A methionine in a loop of the ribonuclease P protein component from Bacillota, just after a pair of arginines, marks the site considered here. The binder was an antibody Fv, and numbering runs sequentially along each chain.

Target: MKFTVTIKRNHEFQRLYHKGKSAVTPYLALYCRKNRRMENRLGLTVGKKVGGAVTRNRVRRRVREIYRLHEGELRPGYDIVVVARVKAAFATYRQLERSFLSLADKLGLKAREAGEP

Starting design: VH: EVQLQESGPSLVKPSQTLSLTCSVTGDRLKYYFQSWIRKFPGNKLEYMGYISYTGDTYYHPSLKSRISITRDTSKNQHYLQLSSVTTEDTATYYCANPLLEYWGEGTLVTVSA VL: DIVLTQSPATLSVTPGDSVSLSCRASQSIDTSLHWYQQKSHESPRLLIKYASQSMSGIPSRFSGSGSGTDFTLSINSVETEDFGMYFCQQGHDRSLTFGGGTKLEIK

Folding the sequences together gives this model.
């Protein structure tokens, strides 16, 4: 990821759950809050309810890849947490991708002039 | 290999607008933050602001009323304009991508009557 | 703005010495602290990002440490090419700030 740093500490996730704006689809929940930095910060949560370790790792990998590929379409300066919901285990990649992008748009994270080739 | 090069006048009169261009070769500028930094006599560095990969800008509050950073992604260039300059704006001006380790050579701009 | 205080202002050493350069922030900046080298008539060169992450091509004698408010750049066995100015810079706030610098000079 070129413009995003990973959120690793639990209290940073909790701050977003408590104080962030949020939206949901059947597959994902997205939490965000404006930060004071140049870059975005990203956290991913895939709870045990989603499935076993293999399933959770697959979902986590796919959501991270979706973020990575669309990073240039997102406005900088936000803390973002993506929470996979139980149905994410049964979603196609395209369903997860559309879900992520619709949530980002709903929360005002999408740039008006997304990075172009 | 990415290279950044500042260009523009080296002498500007008080009350005029300072205009500088940063030209980038070796990569596409629109995928990165592009920043302007200046170094005053006495080695003090001041961050002026950026234009992001999405075209969003940020300007340091002390400069907010006088600064404009714009870009032309088709020419792989970005631009600094600083209006109403005084002798206190005399500095070496750098364009940079500090998150990605690329700095221009810098250009000295002197503001003098 | 977040103030970065670098010390000492000047550090006079003989090649082969090991040295530590200090940067202290006026508030916690987690690990969002970066180190630059600037030699005479050159542009700044990024050495260390995020307190401890060495950039590609930087000699292993350079290392960074710290978090919160106190940060250190260490140079193990200084070489003649290392003399010059060293600046720290914070990225915790998008109003980026730089320290005043430490001059590393030959004794």

All structures and effects on binding were computational predictions, not measurements.

At the start, target M38 lay against heavy-chain F33 and Y50 and light-chain R94 and L96. The heavy chain also covered target F3 and P76, while the light chain made polar contacts with target R36, R37 and E39.

Per the model, heavy-chain K30D+F33H+Y53W probably impaired recognition of the target severely. K30 had rested against target E116 and P117, F33 against F3, M38 and P76, and Y53 against F3, G72 and P76. No reliable pose emerged, but acid near a glutamate and altered rings on a hydrophobic patch were plausible liabilities.

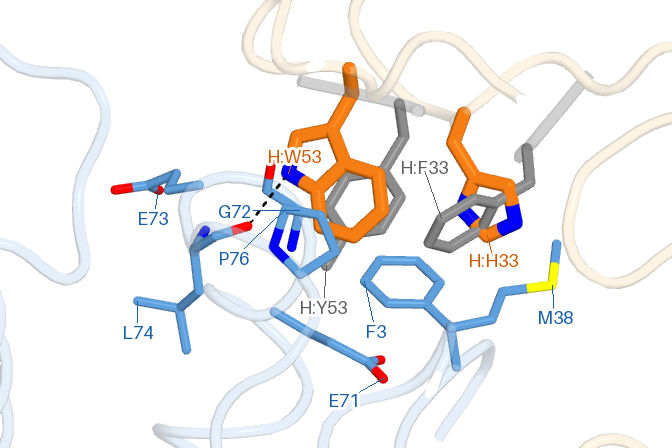
Heavy-chain Y53W and F33H near target F3, M38 and P76, with old side chains gray, new ones orange and target residues blue. Each close-up shows one of several predicted models, with close polar atoms joined by dashes; the text follows the consensus of the predictions, so the two can differ.

For heavy-chain F33I+Y50I, the prediction was a major setback. Both rings had packed against target M38, and the variant could not be placed with confidence. Isoleucine kept the hydrophobicity but perhaps lacked the broad, flat face that suits a methionine.

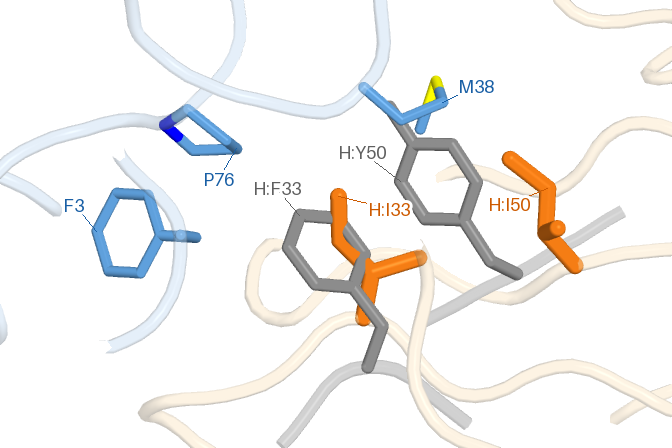
Heavy-chain F33I and Y50I beside target F3, M38 and P76.

Heavy-chain D56N with light-chain G91D+R94V likely made a much looser binder than the best design so far. D56 had formed a salt bridge with target R75, which neutral asparagine cannot do. R94 had lain along target R36 to M38, beyond a valine's likely reach, while G91 had no steady contact. The new pose was uncertain.

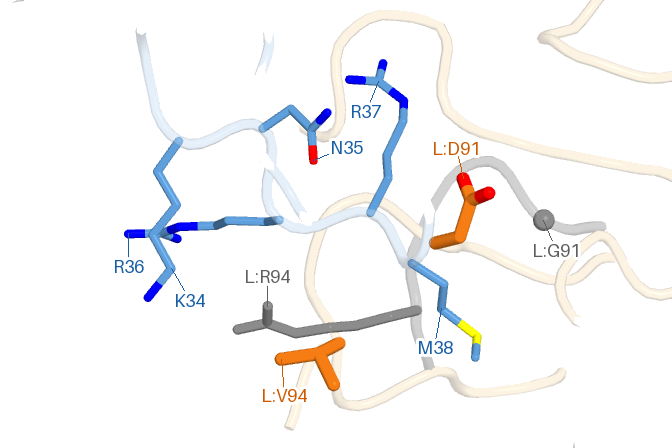
Light-chain R94V and G91D beside target R36, R37 and M38.

After heavy-chain S35I+S52R+Y53K with light-chain Y50F, predicted affinity fell steeply, and no dependable pose remained. S35 had grazed target M38, while S52 and Y53 had packed on P76. The new positive charges may have been unwelcome near target R75, and phenylalanine lacked the hydroxyl for light-chain Y50's hydrogen bond to target E39.

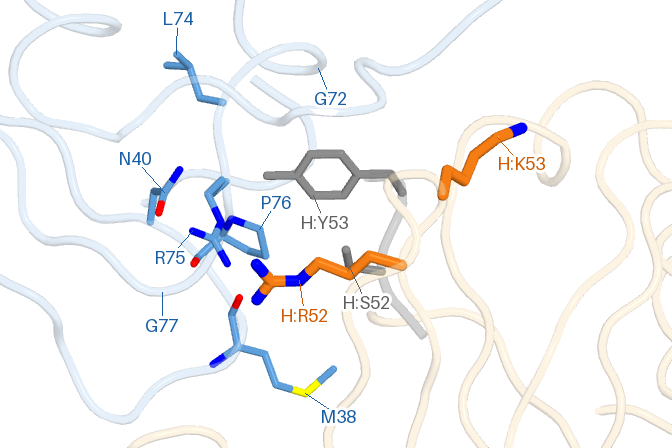
Heavy-chain Y53K and S52R, laid onto the earlier design's pose, near target L74, R75 and P76.

With heavy-chain S35D+Y50M+T54Y applied, modelled binding went far down. The variant put a charge near target M38, removed a ring from it, and enlarged the residue touching target A111. Any of these could have hurt, and the model settled on no pose that might distinguish them.

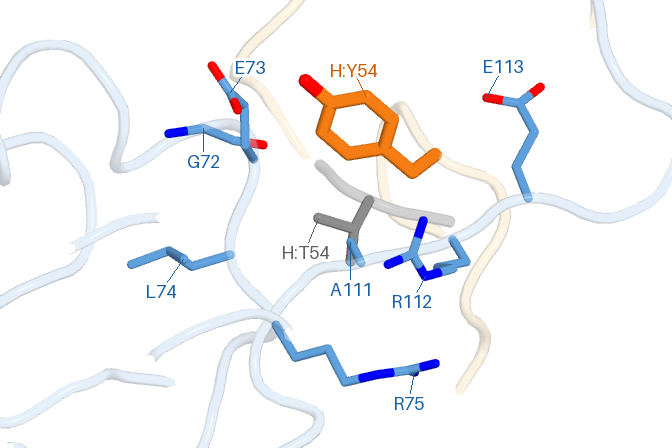
Heavy-chain T54Y near target R75, A111 and E113.

The variant carrying heavy-chain Y31R+Y32D outperformed the starting design in predicted binding and became the best design so far. Y31 had packed on target P117 and Y32 on target F3. Now R31 made a backbone hydrogen bond to target K2, and D32 brushed K2 and F3. The acid may have suited the nearby lysine, though neither mutation was isolated.

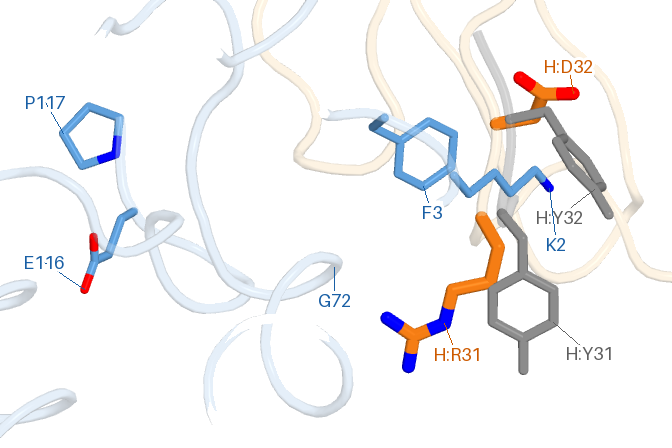
Heavy-chain Y31R and Y32D with target K2, F3, E116 and P117.

The model suggested that heavy-chain Y53P with light-chain R94K probably impaired recognition. Proline still touched target F3 and G72 but lost P76 and the hydrogen bond to L74's backbone. Lysine kept the backbone pairing with target R36 and touched M38, without arginine's packing on R36 and R37. Heavy-chain R31 also lost its bond, and new packing by heavy-chain T54 on target E73 and L74 apparently failed to compensate.

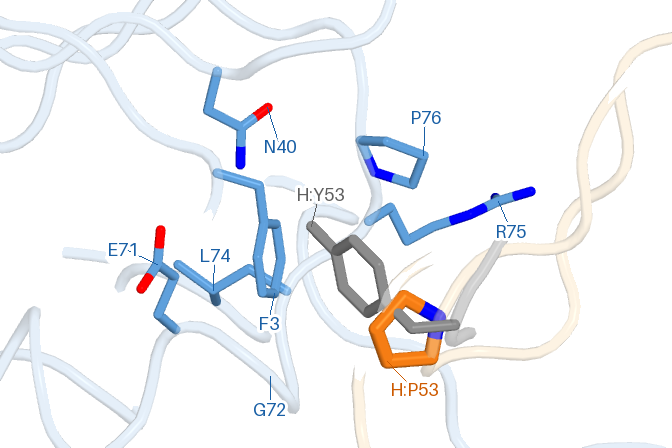
Heavy-chain Y53P among target F3, G72, L74 and P76.

The computed verdict on heavy-chain K30R+T54V+P98N with light-chain H92Q was an improvement, and all four were carried forward. Valine, similar in shape to threonine but nonpolar, stayed on target A111, and glutamine preserved the hydrogen bond to target R37. R30 newly grazed target K2, while N98 traded proline's packing on target M38 for light contact with K2, F3 and M38. Heavy-chain R31 lost its hydrogen bond, so the contacts did not readily explain the gain.

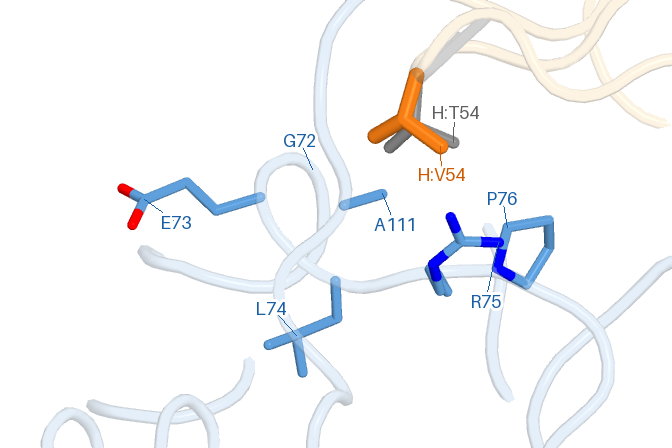
Heavy-chain T54V near target L74, R75 and A111.

Heavy-chain R31Y+S35Y was expected to bind far more loosely than the best design so far. Position 31 remained marginal, brushing target K2 as well as F3, while Y35 packed on target M38, which serine had only skimmed. Added contact did not mean a better fit; the large ring may have crowded its neighbors.

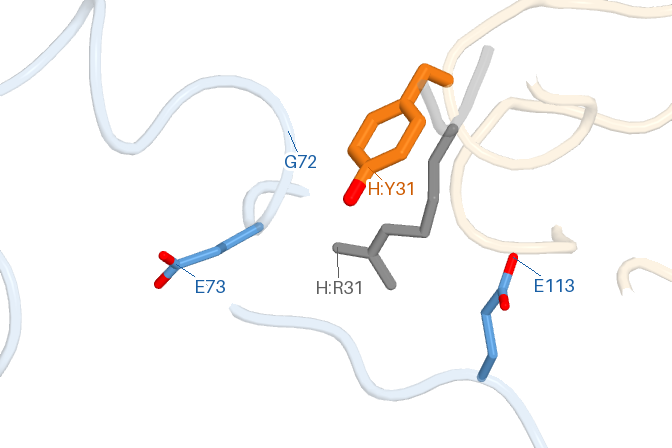
Heavy-chain R31Y with target G72, E73 and E113.

Following heavy-chain D32A with light-chain Y50M+R94Y+L96I, the binder showed a large loss in predicted affinity and no trustworthy pose. R94 had by then been hydrogen-bonding to the backbone of target N35, R36 and R37, an arrangement tyrosine could hardly copy. Y50's bond to target E39, L96's packing on M38 and D32's faint contact with K2 and F3 were also at stake.

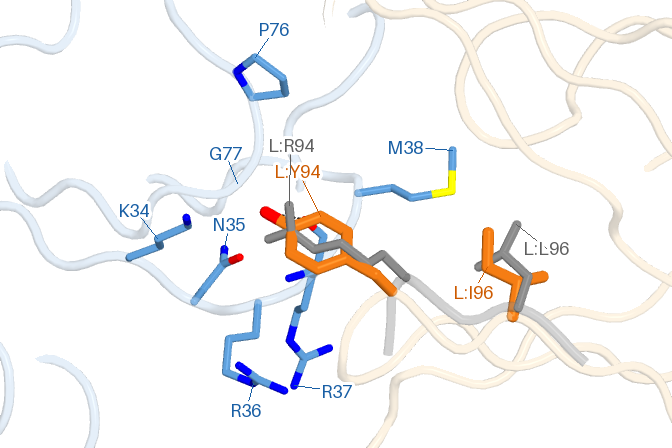
Light-chain R94Y and L96I beside target N35, R36, R37 and M38.

When heavy-chain R31L+D32Y+L99S and light-chain D30L were introduced, computed binding dropped sharply. L31 packed on target F3, Y32 only brushed it, and position 99 stayed out of steady contact. Leucine at light-chain 30 gave up a salt bridge with target R9, and light-chain R94 lost its bonds to target N35 and R37. These polar losses plausibly outweighed the new packing.

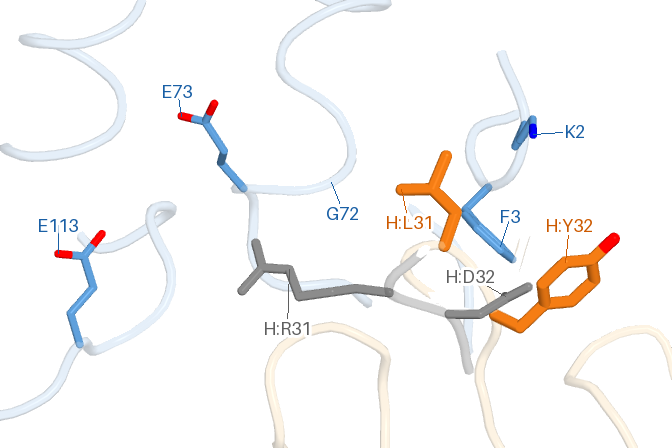
Heavy-chain R31L and D32Y near target K2 and F3.

The binder carrying heavy-chain R31K with light-chain R94W greatly underperformed the best design so far in the model, which found no convincing pose. R31 had scarcely touched target F3, and lysine kept its charge. Suspicion therefore fell on tryptophan, which could not reproduce arginine's hydrogen bonding along the target's N35 to R37 backbone.

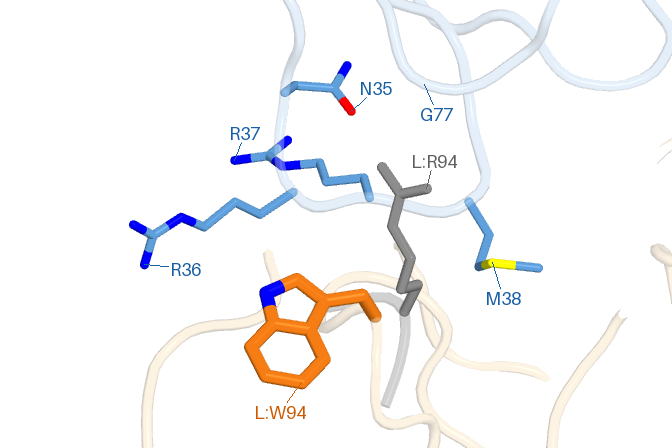
Light-chain R94W beside target N35, R36 and R37.

According to the model, heavy-chain L29I+D32G+Y58F probably enhanced recognition, and all three were kept. Positions 29 and 58 made no steady target contact before or after, and glycine merely grazed target F3. However, heavy-chain R31 regained its backbone bond to target K2, and heavy-chain N98 now packed on F3. The benefit may have been indirect, with the loop settling differently.

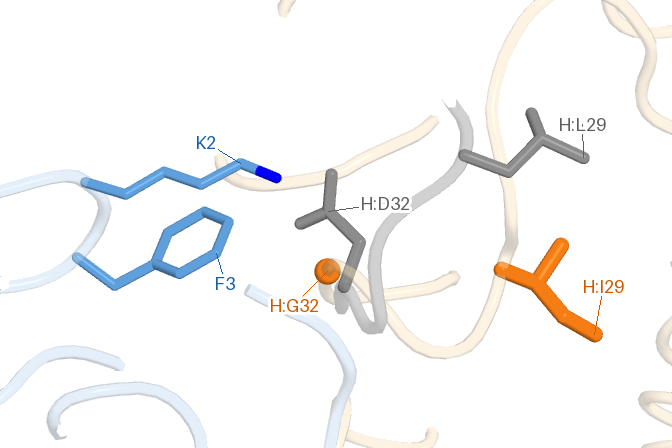
Heavy-chain D32G and L29I near target K2 and F3.

Heavy-chain Y53H with light-chain S32D amounted to a large predicted setback. Histidine kept tyrosine's contacts. Aspartate turned serine's hydrogen bond with target R37 into a salt bridge, but also sat close to target E39, where repulsion may have offset it. Heavy-chain L99 gained packing on E39, while the R31 bond and N98 packing just acquired by the heavy chain disappeared.

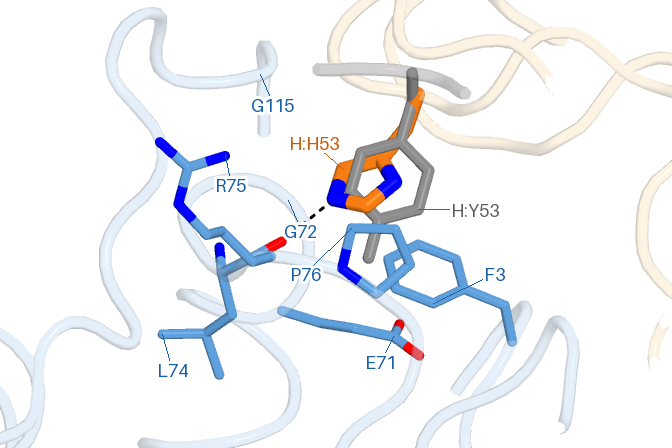
Heavy-chain Y53H among target F3, G72, L74 and P76.

Heavy-chain F33L+D56E with light-chain Y50F+G91S likely gave a far looser binder than the best design so far. Leucine held target M38 but no longer reached F3 or P76, whereas glutamate kept the salt bridge with target R75. Phenylalanine lost the bond to target E39 and most contact with V5, and S91 stayed peripheral. Light-chain R94 again lost its bonds to target N35 and R37.

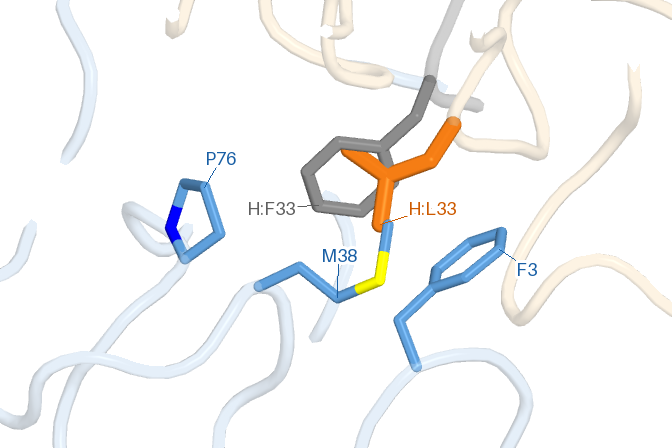
Heavy-chain F33L beside target F3, M38 and P76.

The best design overall carried heavy-chain L29I+K30R+Y31R+Y32G+T54V+Y58F+P98N and light-chain H92Q. It had a confidently modelled interface and was predicted to bind far better than the start.

Final design: VH: EVQLQESGPSLVKPSQTLSLTCSVTGDRIRRGFQSWIRKFPGNKLEYMGYISYVGDTFYHPSLKSRISITRDTSKNQHYLQLSSVTTEDTATYYCANNLLEYWGEGTLVTVSA VL: DIVLTQSPATLSVTPGDSVSLSCRASQSIDTSLHWYQQKSHESPRLLIKYASQSMSGIPSRFSGSGSGTDFTLSINSVETEDFGMYFCQQGQDRSLTFGGGTKLEIK

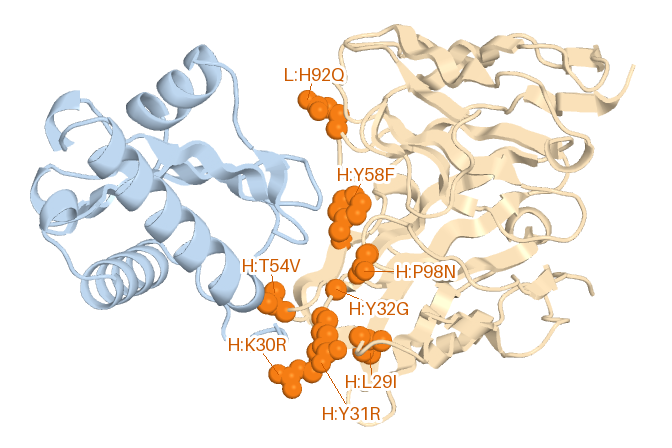
The whole final complex, with the target pale blue, the binder pale orange and side chains that differ from the start as orange spheres.

No mutation was tested alone, so lessons about single positions remain inferences. The predictions favored a hydrophobic core: aromatic heavy-chain F33, Y50 and Y53 over target F3, M38 and P76, with heavy-chain L99 and light-chain L96 also against M38. Around it, they favored arginine at light-chain 94 along the target's N35 to R37 backbone, tyrosine at light-chain 50 for target E39, and neutral hydrogen-bonding residues at light-chain 32 and 92 for target R37. Acids at heavy-chain 56 and light-chain 30 matched target R75 and R9, and heavy-chain framework R71 paired with target E113.

Predicted gains came mostly from the margins, with the best design holding arginine at heavy-chain 31, glycine at 32 and valine at 54. The predictions argued against replacing the core rings or light-chain R94 and Y50, enlarging heavy-chain S35, or placing an acid beside target E39.